The binder covered an exposed β-strand edge of its target, a phenylacetic acid degradation protein from Sphingomonadales, along with the neighboring helix and loops. The binding outcomes here were predicted from modeled complexes, and neither structures nor outcomes were measured.

Target: MRDQMADKIDLATFNFGQRGHTDELGLRFVAQGDDWAELAFDYDPKLAMNSDIGILASGPIISLIDTVSGAAIIARNNRFRPMATLDLRIDYMRAATPGRSINARATCYRVARNIAFVRCEAHDGDPDDPVASAMASFFFTAD

Starting design, a 64-residue minibinder: MPSDDDVLFALRAILYDPDGDKPEIYNRVSAKELDKVVDRFQKKFRESKSKRTTLTIQIRRIPN

Computed backbone of the complex, before any changes:
């Protein structure tokens, strides 16, 4: 009931409290809707060659996908709840083009009790030609 | 970071390439081990010149 009357949460001001992906990738807020979010960063292959590879573990695109998926869940709930990634599947169709921005949009298409479900696509300039496609689930760790 | 709650993962990494690596499947790996496997597959994916090479990474957190 109260959520019907609440102002839309502004993800542009939101810091997920995660220093590593914010500081090193330079993630930018792009847009949000009722159940989706879009973030971007400028792709530089040096990020993958950096000694901090362990922080970005699976490359910057995975970090982007994980972060924007969490943002989509916050948009759908219209409030933050602590959460953790439960399952993540990423299909990389091609390598991203160096020197371009990478954009990802995630949609939270279902929330069932403690689990939220998200789909996401990332592209490097043409949303009809994604570099990666993902499906994820998150569980809420606290209220 | 929950160091006392050492989080384990199931990991499936599949590089689809005519001359590519075989799939690797791990049922219980630490975050550090997961990072090593994924980094190796990502490097091979980036270095591949085949226009049809794709990579699938699946990660599932194992509850304790």
């Amino acid at each position: 009931m109260r959520d019907q009357m609440a102002d839309k949460i502004d993800l542009a001001t939101f810091n997920f409290g995660q220093r590593g992906h914010t500081d090193e990738l330079g993630l930018r807020f792009v847009a949000q809707g009722d159940d989706w979010a879009e973030l971007a960063f400028d792709y530089d292959p040096k990020l993958a060659m950096n000694s901090d590879i362990g922080i970005l573990a699976s490359g910057p695109i995975i970090s982007l996908i994980d972060t924007v998926s969490g943002a989509a869940i916050i948009a759908r709930n219209n409030r933050f709840r602590p959460m953790a990634t439960l399952d993540l599947r990423i299909d990389y169709m091609r390598a991203a083009t160096p020197g371009r921005s990478i954009n990802a949009r995630a949609t939270c298409y279902r929330v069932a009790r403690n689990i939220a479900f998200v789909r996401c696509e990332a592209h490097d300039g043409d949303p009809d030609d994604p570099v990666a496609s993902a499906m994820a689930s998150f569980f809420f760790t606290a209220d | 970071m929950p160091s006392d709650d050492d989080v384990l993962f199931a990991l499936r990494a599949i590089l689809y390439d005519p001359d590519g690596d075989k799939p690797e499947i791990y049922n219980r790996v630490s975050a550090k081990e997961l990072d090593k496997v994924v980094d190796r597959f990502q490097k091979k994916f980036r270095e591949s010149k085949s226009k049809r090479t794709t990579l699938t990474i699946q990660i599932r957190r194992i509850p304790n």

The binder's third strand paired with the target's edge through backbone hydrogen bonds, from binder L55, I57, I59 and R61 to target Y92, I90, L88 and L86 respectively. From the binder's helix, Q42 and F45 also reached target Y92. Each variant carried replacements in the template, the best design up to that point, and was compared with it.

## Variant 1: F45W

The bottom line on F45W was much poorer predicted binding. Binder F45 had rested against target Y92, R94 and A95, whereas the variant could not be placed reliably. The larger indole may not have fitted a space that suited a phenyl ring.

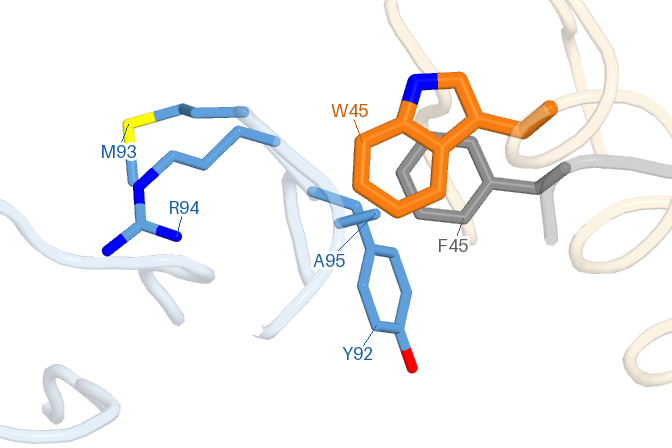
F45W beside target Y92, R94 and A95, with the old side chain gray, the new one orange and target residues blue. These views use one predicted model apiece and draw its polar contacts as dashes; the text goes by what most predictions agree on, which may be fewer bonds.

## Variant 2: L55V+I57R+I59L+R60Q

With L55V+I57R+I59L+R60Q, the modeled complex seemed far more loosely bound, with no dependable arrangement. Three replacements fell on backbone-paired positions, one bringing charge near target I90 and Y92. Glutamine also could not reproduce binder R60's salt bridge to target D87. Any of these might have contributed.

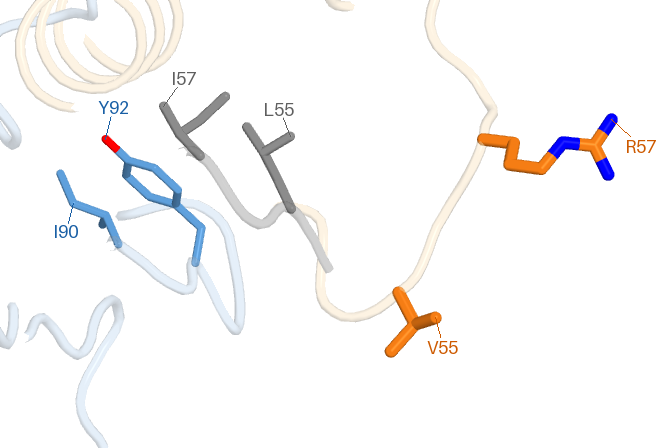
L55V and I57R, laid onto the template's pose, near target I90 and Y92.

## Variant 3: S3G

The predicted effect of S3G on binding was essentially neutral. Neither serine nor glycine at this binder loop position kept up contact with the target, and the template was retained.

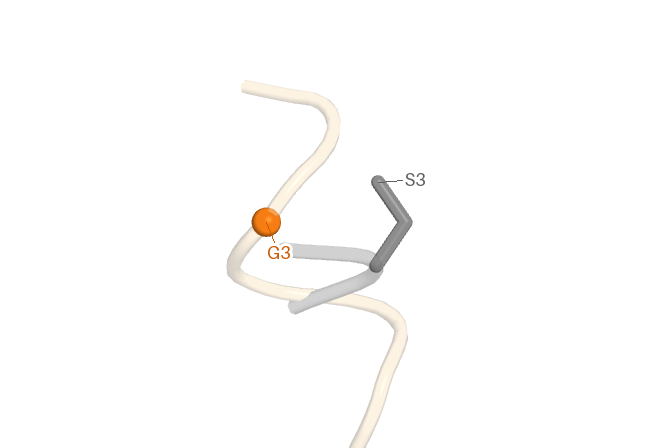
S3G, with no target residue close enough to draw.

## Variant 4: S30K

According to the prediction, S30K made the binder worse at holding the target. This loop position had no lasting target contact before or after, and binder I57 actually gained one with target Y92. The contacts did not explain the decline.

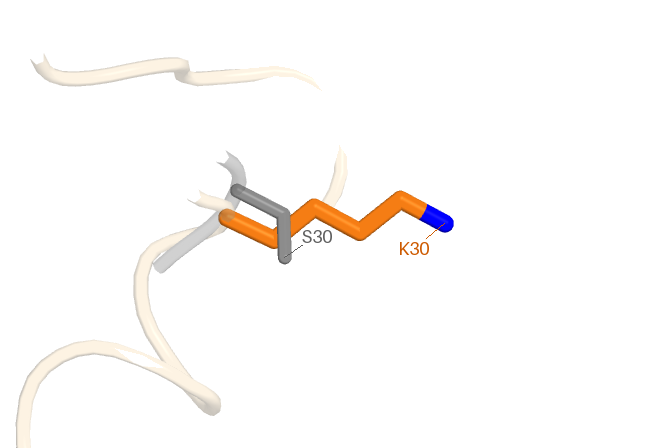
S30K, with no target residue within drawing range.

## Variant 5: L34F+Q42R+T54N+Q58Y

L34F+Q42R+T54N+Q58Y behaved in the model as a severely compromised binder, and its placement was uncertain. Binder Q42 had hydrogen-bonded to target Y92 and the S58 backbone, while binder Q58 had leaned on target R89; the other two positions had little or no contact. A long, charged arginine may have fitted poorly at 42, but it was not tested alone.

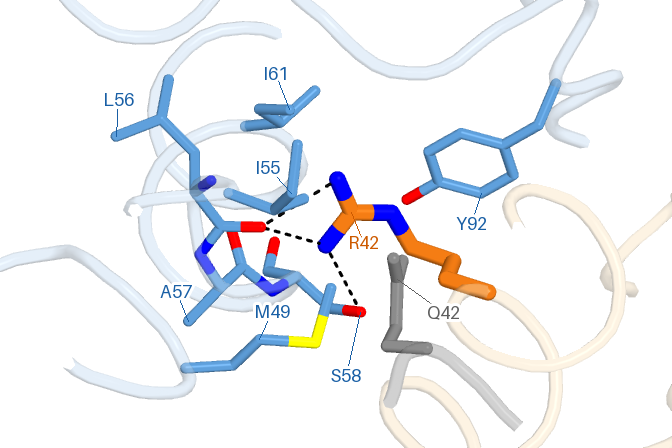
Q42R among target M49, S58 and Y92.

## Variant 6: D35E+L55V+I59A+R60K

For D35E+L55V+I59A+R60K, the bottom line was much weaker predicted binding, without a trustworthy complex. Binder D35 had made no persistent contact, and lysine kept the charge that R60 had offered target D87. Shortening binder L55 and I59 plausibly removed nonpolar support for the strand pairing.

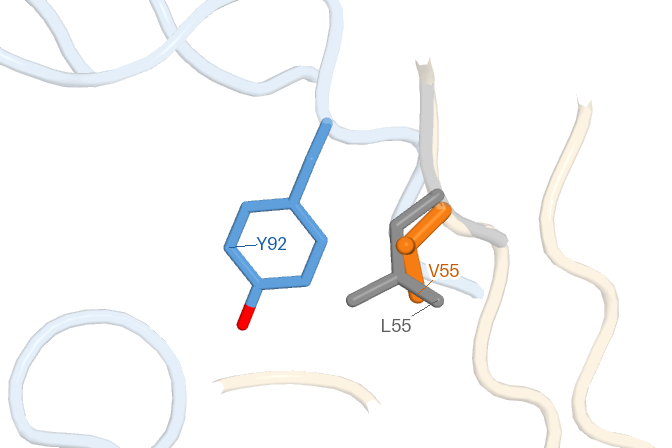
L55V next to target Y92.

## Variant 7: D39N+L55F+T56V+Q58T

With D39N+L55F+T56V+Q58T, the complex seemed far looser in the prediction, which settled on no clear binding mode. Valine lacked the hydroxyl with which binder T56 had bonded to target D91, and phenylalanine added bulk beside target Y92. Binder Q58 had touched target R89, and D39 had only grazed target S58. No single cause could be assigned.

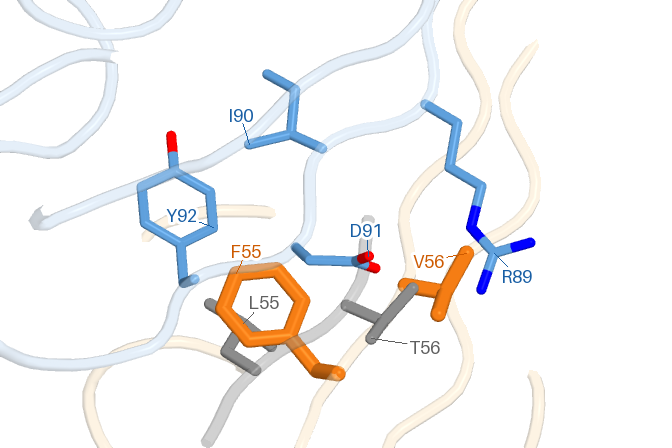
L55F and T56V along target R89, I90, D91 and Y92.

## Variant 8: F45W+L55Q+I59V+R61E

The computed effect of F45W+L55Q+I59V+R61E was a large reduction in binding, with no credible docking. F45W had already been damaging alone, so little could be learned about the strand replacements, including the polar glutamine beside target Y92 and the charge reversal beside target L86 and F139.

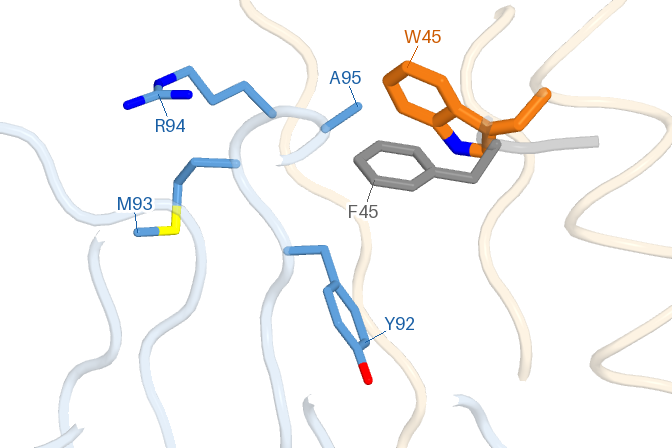
F45W, overlaid on the template's pose, near target Y92, R94 and A95.

## Variant 9: P2L+N27A+Q42M+I57V

According to the prediction, P2L+N27A+Q42M+I57V made the binder better at holding the target, and it became the template. Where proline had made no stable contact, binder L2 lay against target D66 and T85 and formed a backbone hydrogen bond to D66. Binder M42 traded glutamine's hydrogen bonds for nonpolar contact with target M49 and Y92. Binder V57 kept the pairing with target I90 and touched Y92, while A27 stayed off the interface.

The binder also shifted: its M1 reached target T67 and T85, its D35 met target G59, and its F45 left target A95. The newly anchored N-terminus and a more hydrophobic position 42 were both plausible contributors, but neither was isolated.

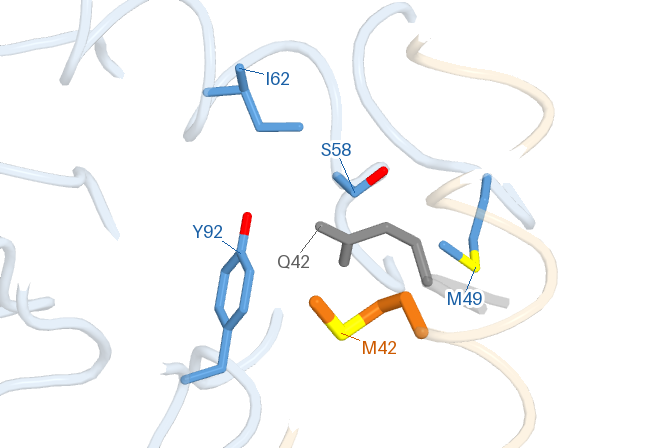
Q42M among target M49, S58, I62 and Y92.

## Variant 10: D39L+R46H+L55E+R60H

D39L+R46H+L55E+R60H was predicted to be a badly compromised binder and could not be positioned with confidence. In the new template, binder D39 hydrogen-bonded to target S58, R46 lay across target I55 and A95, and R60 only skimmed the target's strand. Leucine could not supply D39's side-chain bonds, and glutamate put charge against target Y92, either of which may have been costly.

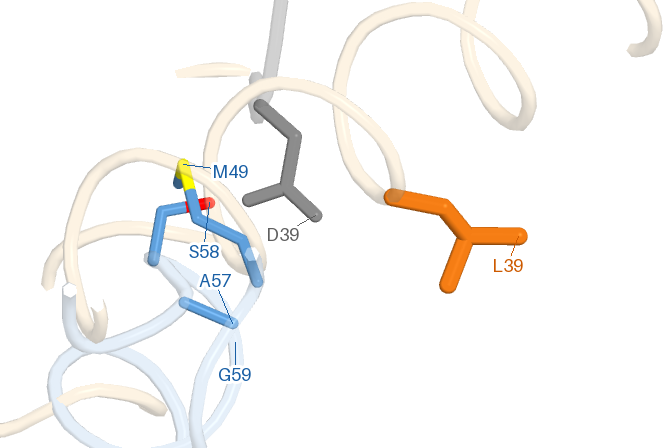
D39L, placed on the template's pose, near target A57, S58 and G59.

## Variant 11: L2W+R46W+V57I+Q58R

The bottom line on L2W+R46W+V57I+Q58R was poorer predicted binding. Binder W2 spread onto target I62 and L88 but lost the backbone bond to D66. Binder W46 added target I53 and P98, R58 formed a salt bridge with target D87, and I57 kept valine's contacts. Meanwhile, binder M1 lost target T67, D35 lost target G59, and D39 lost a backbone bond to target S58. The bulkier side chains may have eased the binder away from the target's helix.

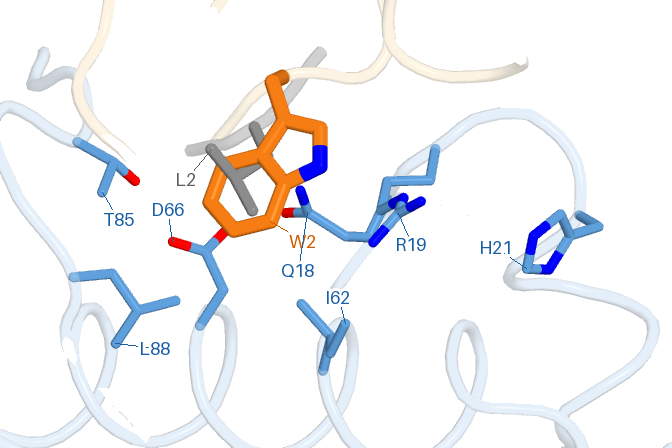
L2W near target I62, D66, T85 and L88.

## Variant 12: M1G+L34I+M42L+R46I

With M1G+L34I+M42L+R46I, the modeled complex seemed about as tightly bound, so the template stayed. Binder G1 kept the backbone bond to target T85 but lost T67, and L42 touched target M49 and S58 instead of M49 and Y92. Binder I34 and I46 matched their predecessors' contacts, and D35 gained a backbone bond to target S58. Gains and losses may have canceled.

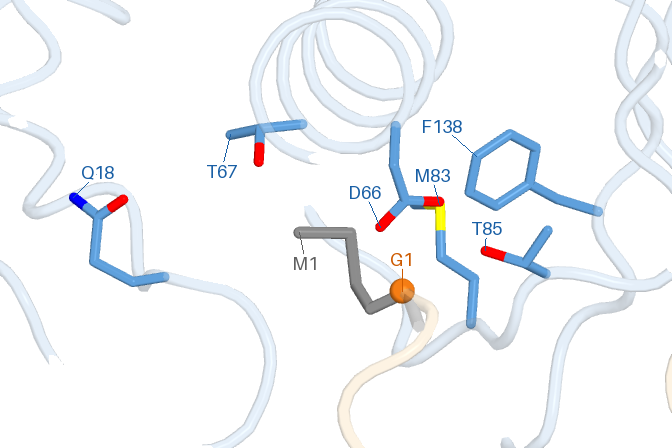
M1G near target D66, T67 and T85.

## Variant 13: D4Q+D35S+M42L+R61F

The predicted effect of D4Q+D35S+M42L+R61F was a reduction in binding. Binder D35 had hydrogen-bonded to target H21 and sat against G59, whereas serine only brushed S58 and G59. Binder L42 exchanged target M49 for S58, F61 preserved arginine's contacts, position 4 stayed clear, and M1 gained target G70. The changes at 35 and 42 were plausible but unseparated causes.

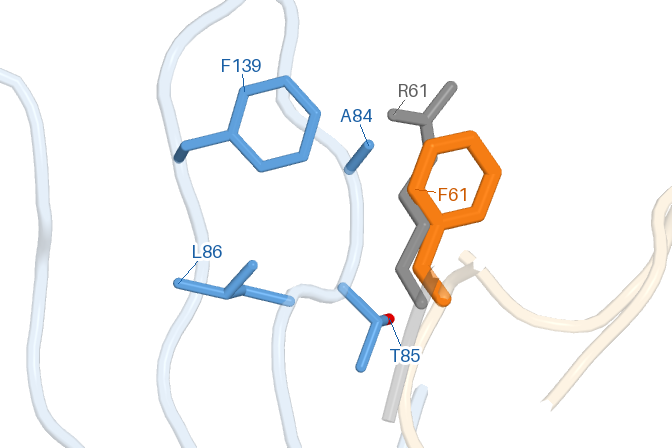
R61F beside target L86 and F139.

## Variant 14: A31L+D39E+I59Q+R61K

According to the prediction, A31L+D39E+I59Q+R61K left the binder far worse at holding the target, with no reliable fit. Binder A31 had been off the interface, and R61 had lain along target L86 and F139. A longer acid at 39 may have disturbed the bonds to target S58, while glutamine at 59 put a polar group against target L88.

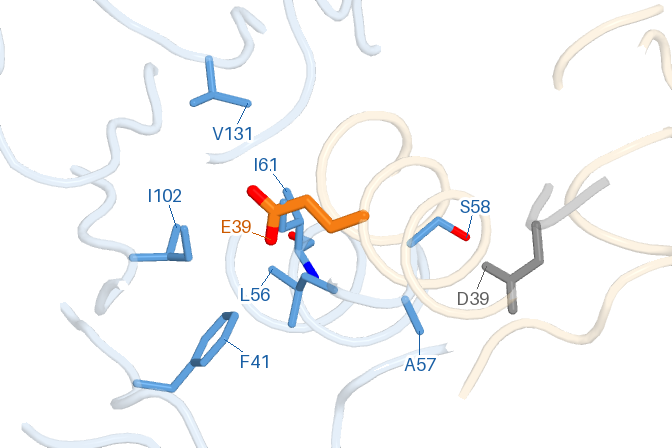
D39E, set on the template's pose, near target L56, A57 and S58.

## Variant 15: L34I

L34I behaved in the model as an improved binder and became the template. Both side chains, on the binder's helix, only grazed target I62, so the contacts did not account for the gain. The β-branched isoleucine may have subtly changed how the helix sat.

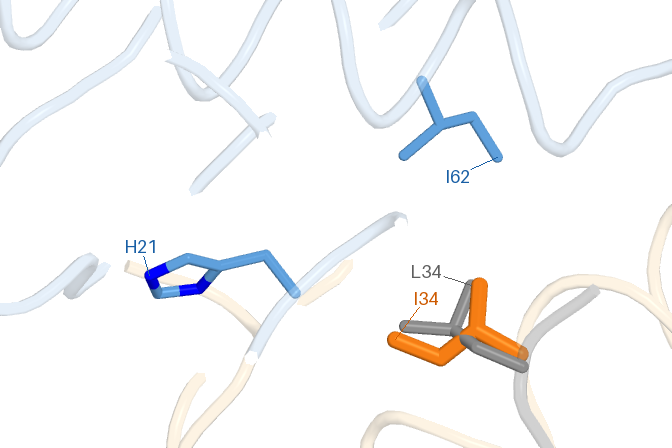
L34I near target H21 and I62.

## Variant 16: F9I+M42H+R46E+I59A

For F9I+M42H+R46E+I59A, the bottom line was far poorer predicted binding and no convincing complex. Binder F9 had been marginal, but M42 had contacted target S58 and Y92, I59 had covered target L88, and R46 had touched target A95 and bonded to the A96 backbone. Added polarity, reversed charge and lost bulk could each have mattered.

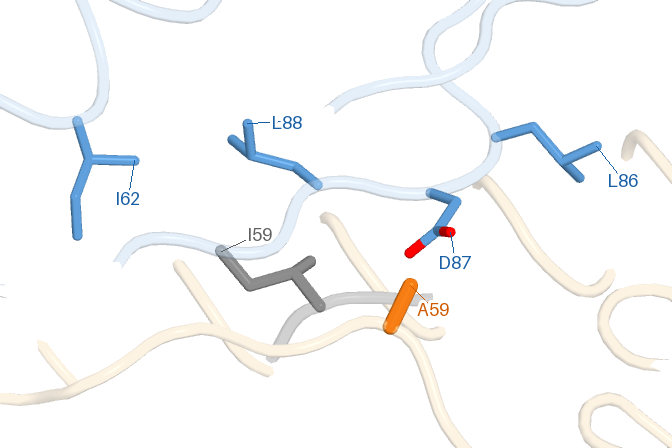
I59A near target I62, L86 and L88.

## Variant 17: V38D

With V38D, the modeled complex seemed much more loosely bound. Binder V38 had nestled against target S58 and I62. Aspartate hydrogen-bonded to S58 but lost I62, and binder R60 regained its salt bridge to target D87. The new polar bonds probably could not repay the cost of putting a charge into a nonpolar contact.

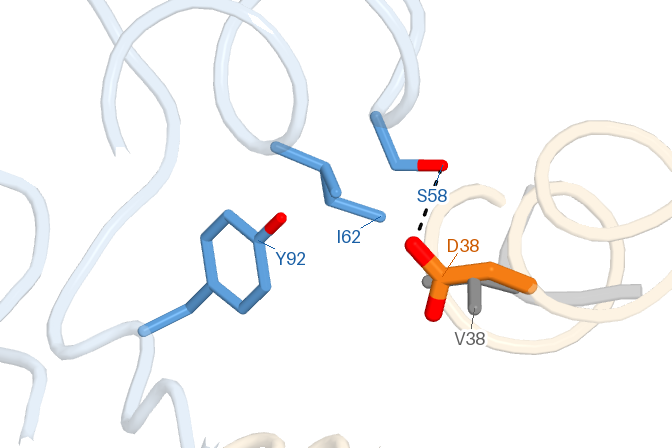
V38D near target S58, I62 and Y92.

## Variant 18: M42L

The computed effect of M42L was a reduction in binding. Both side chains touched target S58 and Y92, so the contacts offered no explanation; flexible, unbranched methionine may simply have fitted better. In hindsight, this replacement may have offset the benefit of L34I in variant 12.

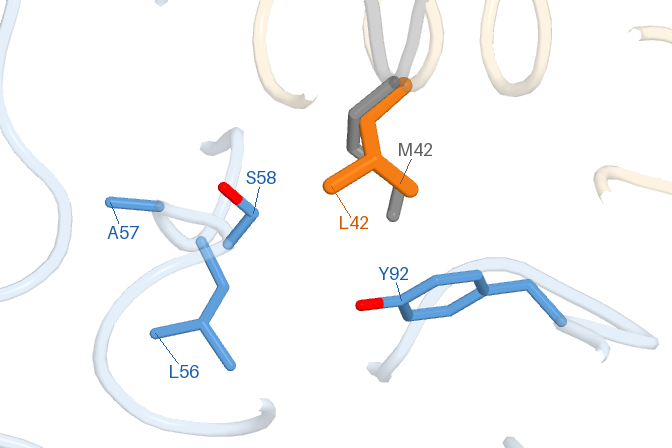
M42L beside target S58 and Y92.

## What the target wants from a binder

The best design was variant 15, which carried P2L+N27A+L34I+Q42M+I57V and was predicted to bind far better than the start.

Final design: MLSDDDVLFALRAILYDPDGDKPEIYARVSAKEIDKVVDRFMKKFRESKSKRTTLTVQIRRIPN

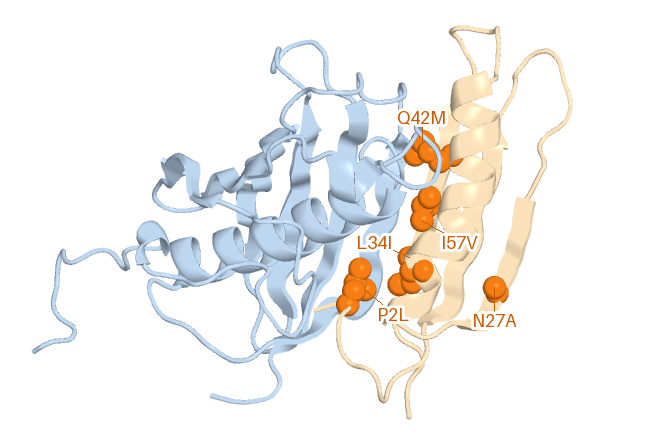
The final complex, with the target pale blue, the binder pale orange and side chains that differ from the start as orange spheres.

The predictions favored a binder strand paired with target L86 through Y92, with aliphatic side chains at binder 55, 57 and 59, T56 bonding to target D91, and R61 lying against target L86 and F139. Every variant that altered 55 or 59 fared far worse, though always alongside other replacements.

On the binder's helix, the clearest preferences came from single replacements: isoleucine over leucine at 34, nonpolar valine over aspartate at 38 facing target I62, and methionine over leucine at 42 and phenylalanine over tryptophan at 45, both against target Y92. The best design also used D39 to bond with target S58, R46 to reach target A95 and A96, and L2 to contact target D66 and T85, although none was tested alone.

The predictions argued against charge in the nonpolar contacts and excess bulk at 45. Added salt bridges to target D87 did not rescue the variants that gained them.